# Fitting an antibody Fv to a bacterial four helix bundle protein

This site on a bacterial four helix bundle protein mixes glutamates, lysines and neutral polar groups with a few hydrophobic side chains. Covering it displaces water, so which binder side chains can repay that cost? All structures and outcomes here are predictions, with no experimental measurements behind them.

Target: MNDELKTNQHSALSTQSSAKPQVSAELKITDRSFSFSVRVVKLCQFLENKDRVSKTLANQLLRSGTSIGANIEEAQAGQSKADFIAKMSIARKEARETHYWLRLLKESEIVSEAQLSEVINEADEIIRILTAIVKTSQTRNSNAR

Starting Fv: VH: EVQLVQSGAEVKKPGASVKVSCKASGYTFTNKIIYWVRQAPGQGLEWIGEIATDGEYSNFNEKFKSRATLTVDTSTSTAYLELSSLRSEDTAVYYCARGSRLGYWGQGTLVTVSS VL: DIQMTQSPSSLSASVGDRVTITCKASQNIGDSLAWFQQKPGKAPKGLIRSASTLHSGVPSRFSGSGSGTDFTLTISSLQPEDFATYYCQQSFSFPLTFGQGTKVEIK

The two are predicted to dock like this:
Amino acid sequence: MNDELKTNQHSALSTQSSAKPQVSAELKITDRSFSFSVRVVKLCQFLENKDRVSKTLANQLLRSGTSIGANIEEAQAGQSKADFIAKMSIARKEARETHYWLRLLKESEIVSEAQLSEVINEADEIIRILTAIVKTSQTRNSNAR
Amino acid sequence: EVQLVQSGAEVKKPGASVKVSCKASGYTFTNKIIYWVRQAPGQGLEWIGEIATDGEYSNFNEKFKSRATLTVDTSTSTAYLELSSLRSEDTAVYYCARGSRLGYWGQGTLVTVSS
Amino acid sequence: DIQMTQSPSSLSASVGDRVTITCKASQNIGDSLAWFQQKPGKAPKGLIRSASTLHSGVPSRFSGSGSGTDFTLTISSLQPEDFATYYCQQSFSFPLTFGQGTKVEIK
């Protein structure tokens, strides 16, 4: 259990990410997804000590939430544009699943809405960014012929 | 049906403490958040803080953080707000509420602070 | 802190009137907005959560709309029991904050 979550009157889910200046859009998505993964890990640590339902949801959330950044990193090392699109599409799928788990937690009343709203919003933003990246890459791929 | 029943009105002197109880009745108390809100006479609503019913999480409005304590007794399905170092401006009706969207409210507890 | 500003502060209306109350957040709060009804001497009652979702048992004449910073509560046909003070509240970030209230009075 994270002691900050246990004794903290302010949730570890509430961070100062909105105040930070950002790099280019592509570097921004890799940094954002890594930071998002860290927030998912902390949330799952908080949930692990609740009850069996919370722990089960945490396991699902952990897998999907950390897979986003892992696939984005793998896409950067890809050998072809098709491989890049495939990995980014997988990351988007994982982001949508993660967004679903977070919304389910919000409705369960196990975690207050204010504890979750920023991470839910960030998941939604990551989905939008990945959607744009995939769409742009598909357009450039078709134009290259 | 979920109901939140609060303790009765209190009259306190400045500098004293008050402890307001909020007993949940119905079939579900565990794994929820209890919110505490107050309303001074003729004024709007002010969030004091919130506590998880397993007692492992709480958070406070910074305005109250140094003087407010939130606790839960799961054996009696009761949440407590304790506010110390009372001042006349702490005169208000104190409410507990349940649900992440504050859908269900207790009846309120009037706390009057006067010399 | 996110400030919530309601308009109007009060209004007078007759039974059967359509009533509209607005709430403006000082920053984007998505749909993390709730509406409450409070009658004199009574606890608040939850009407709407997530900007537009009615709580169980709330009459369908109540509706909510909006997202981001601008939100609206509408009572399509005002009933005698609807004369009350209405509050909006954001749950996007700590501290949770309420609008100053809108008193709906009988004309």

Numbering is sequential along each chain. H: and L: mark the binder's heavy and light chains, and target residues have no prefix. Each round edits the parent, the best design so far.

## Round 1: H:E50K + L:R49I + L:S93T

Would these edits tighten or loosen the predicted grip?

Result: Loosen it greatly. No reliable pose emerges. In the parent, H:Glu50 hydrogen-bonds to Ser112 and L:Arg49 forms a salt bridge with Glu107, so reversing one charge and removing the other plausibly hurts.

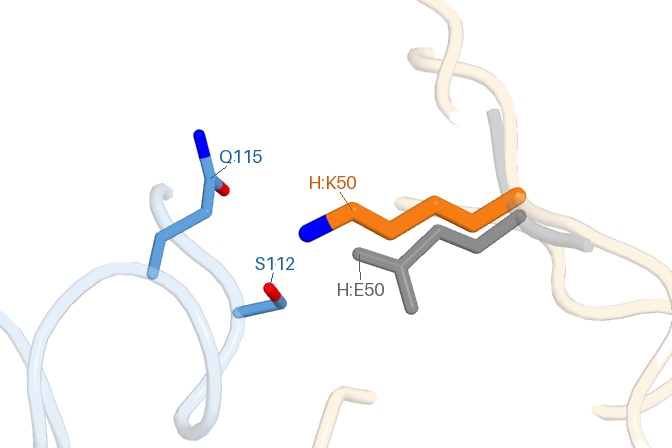
H:E50K overlaid on the parent's pose near Ser112 and Gln115, with the old side chain gray, the new one orange and target residues blue. In every panel, a dashed line is a polar contact in that particular model; the description keeps to bonds found in a majority of the models.

## Round 2: L:G30N + L:S32Y + L:F94Y

True or false: this variant is predicted to bind less well than the parent.

Result: False; it is predicted to bind better and becomes the parent. L:Tyr32 trades serine's hydrogen bond to Glu113 for packing against Lys106, Glu113 and Ser117. L:Tyr94 keeps phenylalanine's contact with Ala114 and adds a hydrogen bond to Ser112, while L:Asn30 grazes Asn121. Either tyrosine could explain the gain.

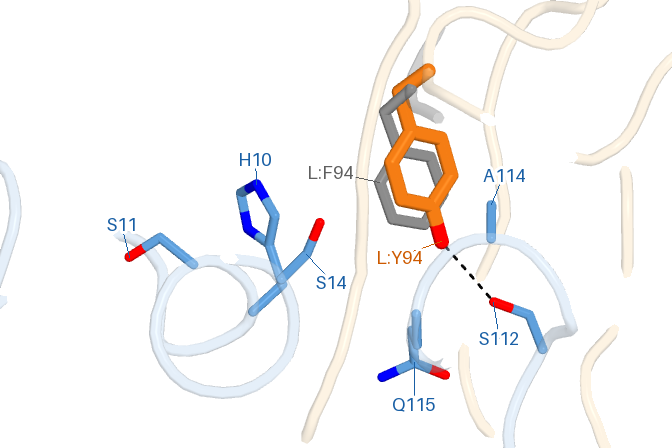
L:F94Y with Ser112, Ala114 and Gln115.

## Round 3: H:N31H + H:R101K + L:S50Y

Might these edits make a weaker binder?

Result: Yes, a much weaker one in the model. H:Arg101 pairs with Glu107 and Glu109, whereas lysine only brushes Glu109. H:His31 preserves the hydrogen bond to Asp51, and L:Tyr50 adds bonds to Glu107 and Glu113. Losing arginine's broad guanidinium group may outweigh those additions.

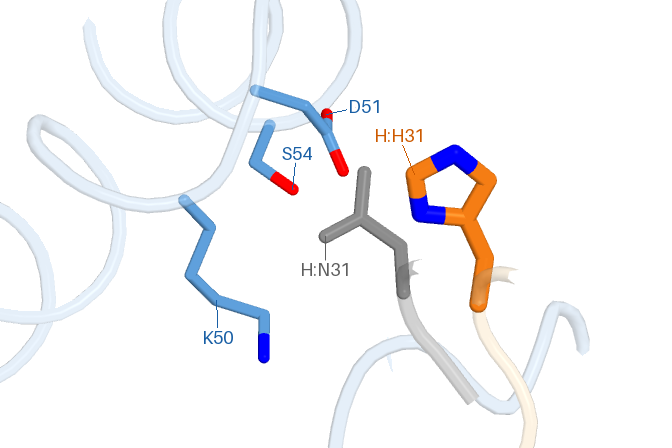
H:N31H with Lys50, Asp51 and Ser54.

## Round 4: H:A52Y

Assess whether this edit damages binding.

Result: It doesn't; predicted binding improves, and the edit is carried forward. Alanine scarcely reaches Lys50. Tyrosine lies against Phe46, Lys50, Val111 and Gln115, and hydrogen-bonds to Gln115 and the Ser112 backbone. Its ring apparently fills a partly hydrophobic gap where the hydroxyl also finds partners.

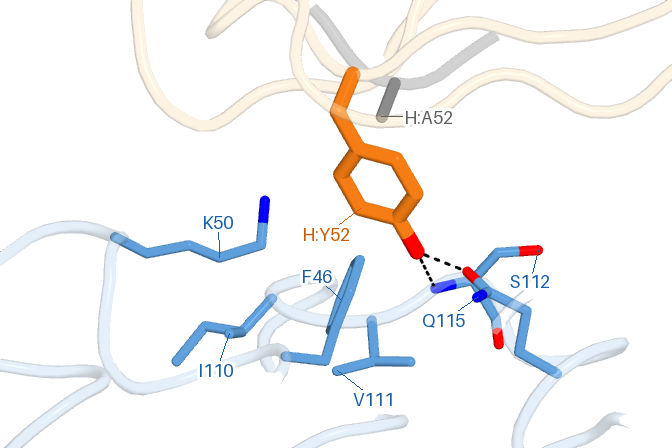
H:A52Y with Phe46, Val111, Ser112 and Gln115.

## Round 5: H:N31H + H:S100A + L:L96F

True or false: these edits would favor binding.

Result: False; they are predicted to disfavor it strongly. In the parent, H:Asn31 bonds to Asp51, the H:Ser100 backbone bonds to Glu109, and L:Leu96 grazes Ala114. The variant cannot be placed with confidence, so contacts cannot identify the cause.

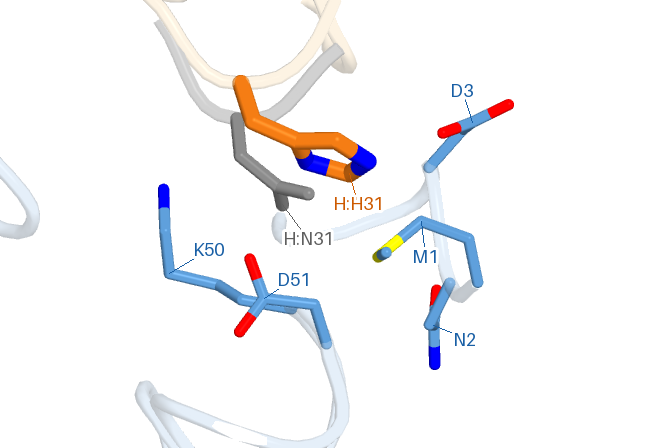
H:N31H with Lys50 and Asp51.

## Round 6: H:R101H + L:Y32K + L:F92Y

Would this combination tighten or loosen the modelled grip?

Result: Loosen it sharply. The pose shifts, and H:His101 offers a hydrogen bond to Glu107 in place of arginine's salt bridges to Glu107 and Glu113. Shorter and mostly neutral, histidine probably suits these acids poorly. L:Lys32 also loses tyrosine's packing on Lys106, while L:Tyr92 keeps Ser117 and exchanges Asn121 for Glu118.

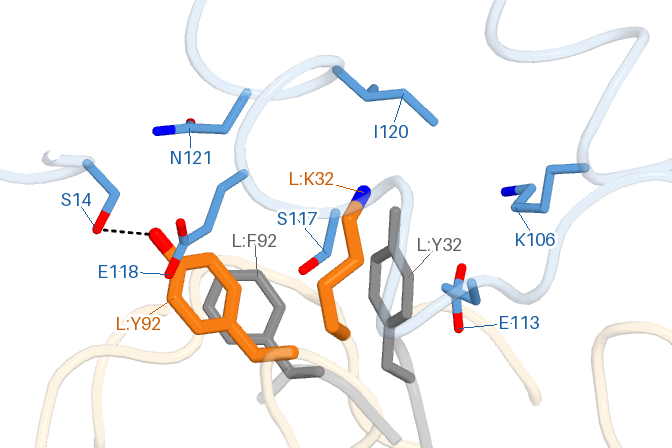
L:F92Y and L:Y32K with Lys106, Glu113, Ser117 and Glu118.

## Round 7: H:S100G + L:R49Q + L:L96N

True or false: this variant no longer binds as well as the parent.

Result: True; it is predicted to bind far less well. Its pose is uncertain. L:Gln49 cannot reproduce arginine's salt bridge to Glu107, H:Gly100 may loosen the backbone that meets Glu109, and polar L:Asn96 may disturb packing near Ala114.

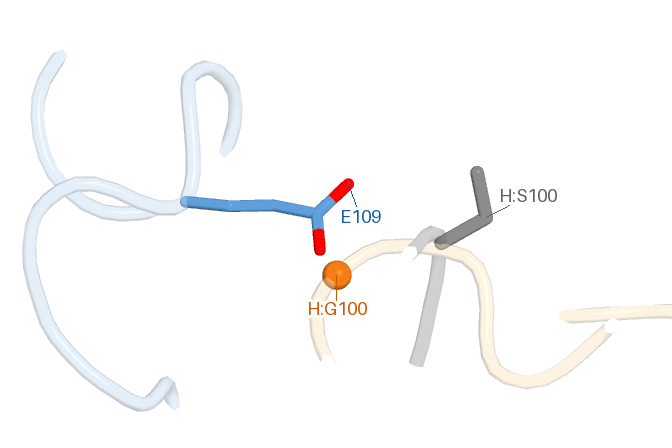
H:S100G overlaid on the parent's pose beside Glu109.

## Round 8: H:S58R + L:N30Y + L:L96M

Do these edits make the binder weaker?

Result: Yes, far weaker by prediction. L:Asn30 hydrogen-bonds to Asn121 in the parent, while H:Ser58 and L:Leu96 make little or no target contact. With no dependable pose for the variant, the size of the loss is unexplained.

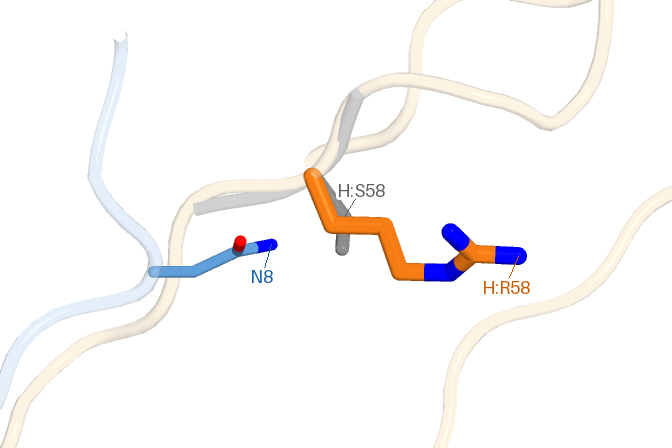
H:S58R overlaid on the parent's pose near Asn8.

## Round 9: H:Y57W + H:S58T + L:Y94W

Assess whether this set harms binding.

Result: It does; computed binding suffers badly. The pose shifts, and L:Trp94 loses tyrosine's bond to Ser112 and its packing on Ala114 and Gln115. A larger ring without the hydroxyl may fit poorly here. H:Trp57 still meets Phe46, and H:Thr58, like serine, makes no lasting contact.

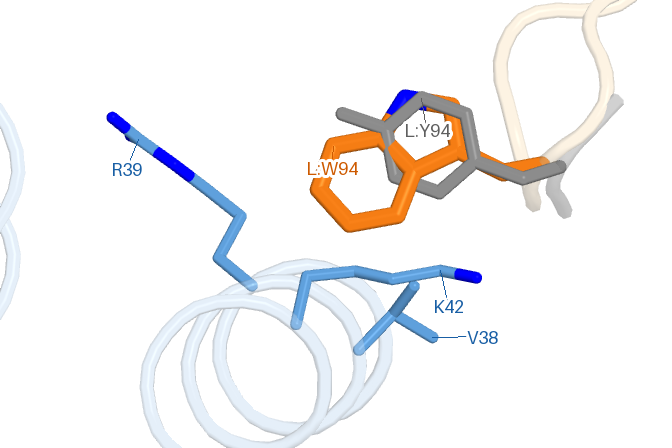
L:Y94W with Val38, Arg39 and Lys42, the parent overlaid on the new pose.

## Round 10: H:Y35M + H:Y57W + H:G99R

True or false: relative to the parent, these edits would favor binding.

Result: False; predicted binding is about the same, and the parent stays. H:Arg99 gains a salt bridge to Glu113, H:Trp57 reaches Gln115 as well as Phe46, and H:Met35 drops a faint contact with Ser112. Meanwhile H:Arg101 loses its packing on Glu113 and its bond to the Lys106 backbone, so gains and losses may cancel.

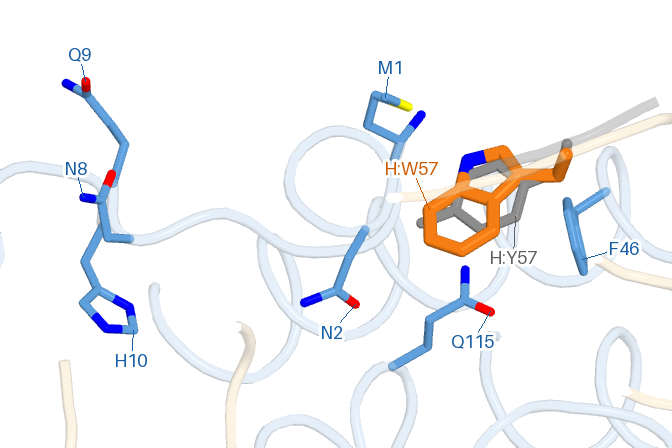
H:Y57W with Phe46 and Gln115.

## Round 11: H:I33W + L:R49H + L:F92Y

Would the expected grip tighten or loosen?

Result: It loosens considerably. In a shifted pose, H:Trp33 contacts Phe46 instead of isoleucine's partners Val111 and Ser112. Its bulk may displace H:Tyr52, which loses its hydrogen bonds. L:His49 also gives up the Glu107 salt bridge, and L:Tyr92 retains Ser117 but not Asn121.

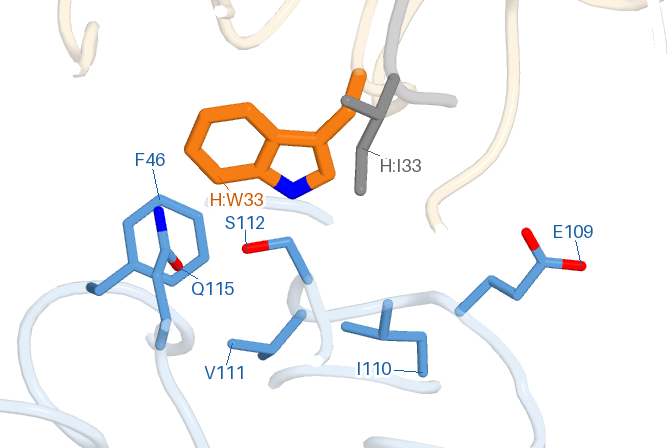
H:I33W with Phe46, Val111 and Ser112.

## Round 12: H:I33H

True or false: with this edit, binding falls short of the parent's.

Result: True; modelled binding is weaker. Histidine keeps isoleucine's packing on Val111 and Ser112 and adds a hydrogen bond to Gln115. However, the pose shifts, and H:Tyr52 loses its Val111 contact and its bonds to Ser112 and Gln115. The new bond seems to come at a neighbor's expense.

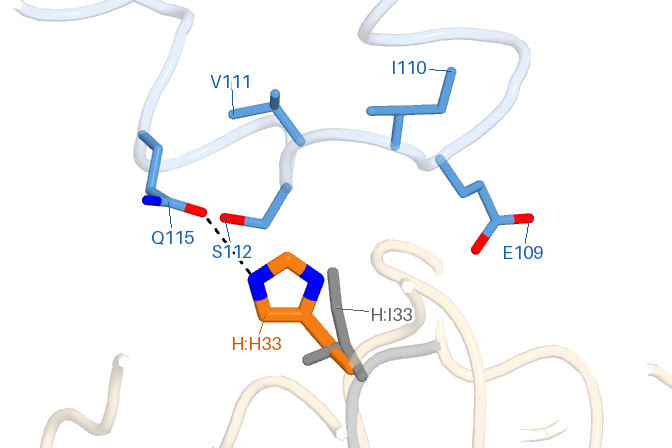
H:I33H with Val111, Ser112 and Gln115.

## Round 13: L:N30H + L:S50Y + L:S91I

Might this variant be a weaker binder?

Result: Yes, it is predicted to be much weaker. L:Ser91 hydrogen-bonds to Glu113 and, backbone to backbone, to Ala114. Isoleucine, bulkier and lacking a hydroxyl, only skims them as the pose shifts. L:His30 touches Asn121 without asparagine's hydrogen bond. New bonds from L:Tyr50 to Glu107 and Glu113 apparently cannot compensate.

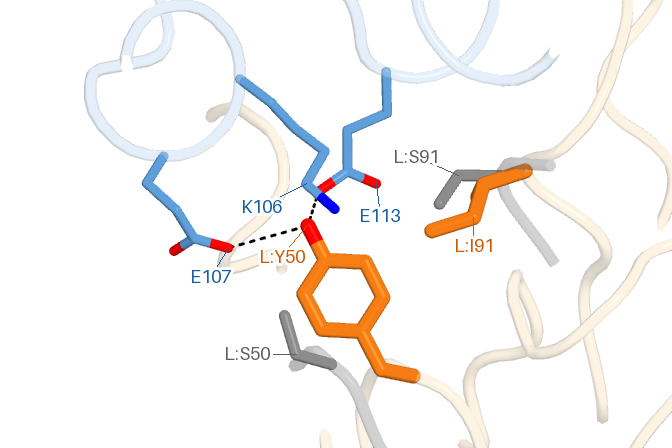
L:S50Y and L:S91I with Lys106, Glu107 and Glu113.

## Round 14: L:N30D + L:Y32V + L:P95K

Assess whether these edits damage binding.

Result: They do; predicted binding suffers severely. The binder adopts a different pose, with L:Asp30 leaving Asn121 to pair with Arg103. L:Val32 loses the ring's packing on Lys106, Glu113 and Ser117. Neither L:Pro95 nor its replacement holds the target, though removing proline may reshape the loop.

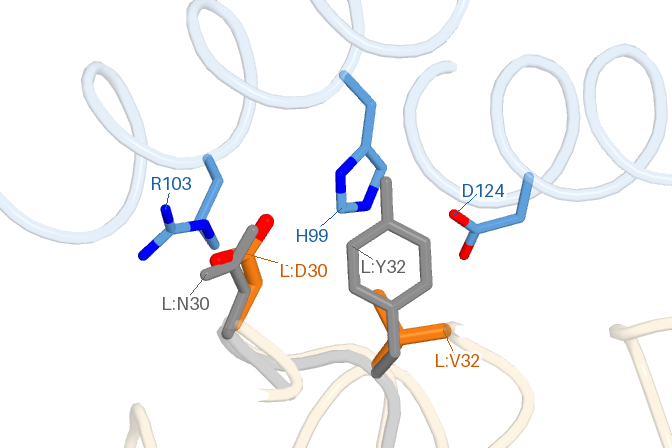
L:Y32V and L:N30D with His99, Arg103 and Asp124, the parent overlaid on the new pose.

## Round 15: H:N31K + H:E50S + L:N30Y

True or false: this combination would favor binding.

Result: False; it is expected to disfavor binding heavily. The replaced residues hydrogen-bond to Asp51, Ser112 and Asn121, respectively. Disrupting those bonds is a plausible cause, but no trustworthy pose is available to check.

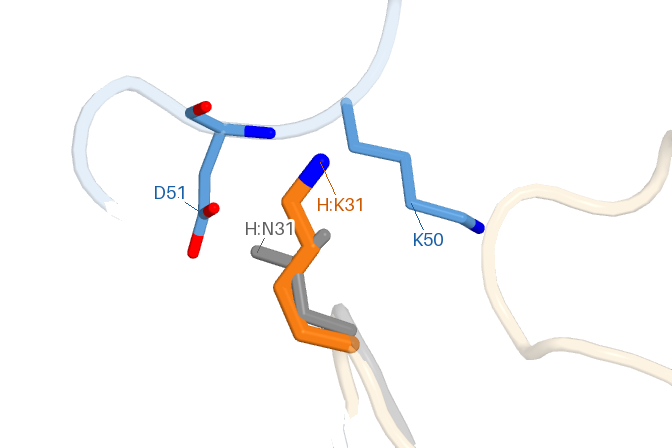
H:N31K overlaid on the parent's pose near Lys50 and Asp51.

## Round 16: H:K32R + H:G55T + L:S93Y

Would these edits tighten or loosen the predicted grip?

Result: Tighten it, and they are kept. None of the old residues holds a steady target contact in the parent. Now H:Arg32 forms a salt bridge with Glu109, H:Thr55 rests against Asn49 and Lys50, and L:Tyr93 against Glu118. The pose shifts, H:Asn59 bonds to Gln115, and H:Asn31 releases Asp51. The added contacts probably outweigh the losses, though no single edit can be credited.

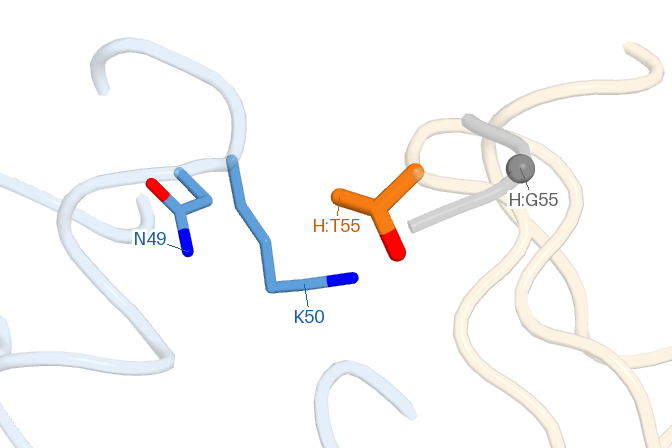
H:G55T with Asn49 and Lys50.

## The best design

The best design carries L:G30N + L:S32Y + L:F94Y, then H:A52Y, then H:K32R + H:G55T + L:S93Y. It is predicted to bind far better than the start, with a confidently modelled interface.

Final Fv: VH: EVQLVQSGAEVKKPGASVKVSCKASGYTFTNRIIYWVRQAPGQGLEWIGEIYTDTEYSNFNEKFKSRATLTVDTSTSTAYLELSSLRSEDTAVYYCARGSRLGYWGQGTLVTVSS VL: DIQMTQSPSSLSASVGDRVTITCKASQNINDYLAWFQQKPGKAPKGLIRSASTLHSGVPSRFSGSGSGTDFTLTISSLQPEDFATYYCQQSFYYPLTFGQGTKVEIK

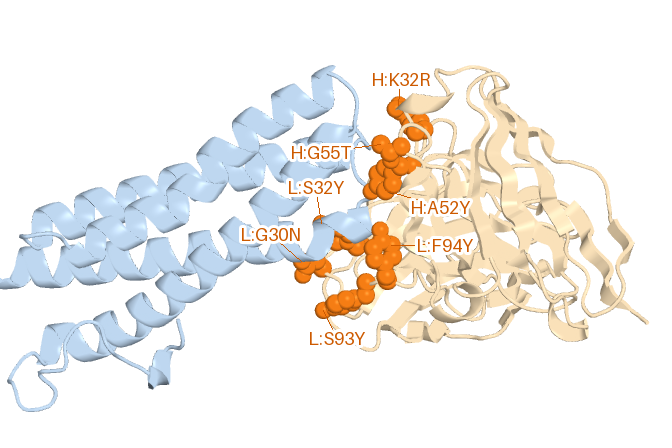
The final complex, with the target pale blue, the binder pale orange and side chains that differ from the start as orange spheres.

## What this target wants

The predictions favor arginines facing Glu107 and Glu109, supplied by H:Arg32, H:Arg101 and L:Arg49. They also favor tyrosines where a ring can lie against the target. H:Tyr52, beside Phe46, Val111 and Gln115, is the only gain tested alone, while L:Tyr32, L:Tyr93 and L:Tyr94 arrive in combinations. Around Ser112 and Glu113, the favored design keeps nonpolar H:Ile33 and the hydrogen-bonding H:Glu50 and L:Ser91.

The predictions disfavor histidine in place of H:Ile33. Evidence from combined edits also argues against tryptophan there or at L:Tyr94, and against replacing H:Arg101, L:Arg49, H:Glu50, L:Tyr32, L:Ser91 or L:Leu96. Overall, they favor adding contacts from underused positions while preserving the central salt bridges and hydrogen bonds.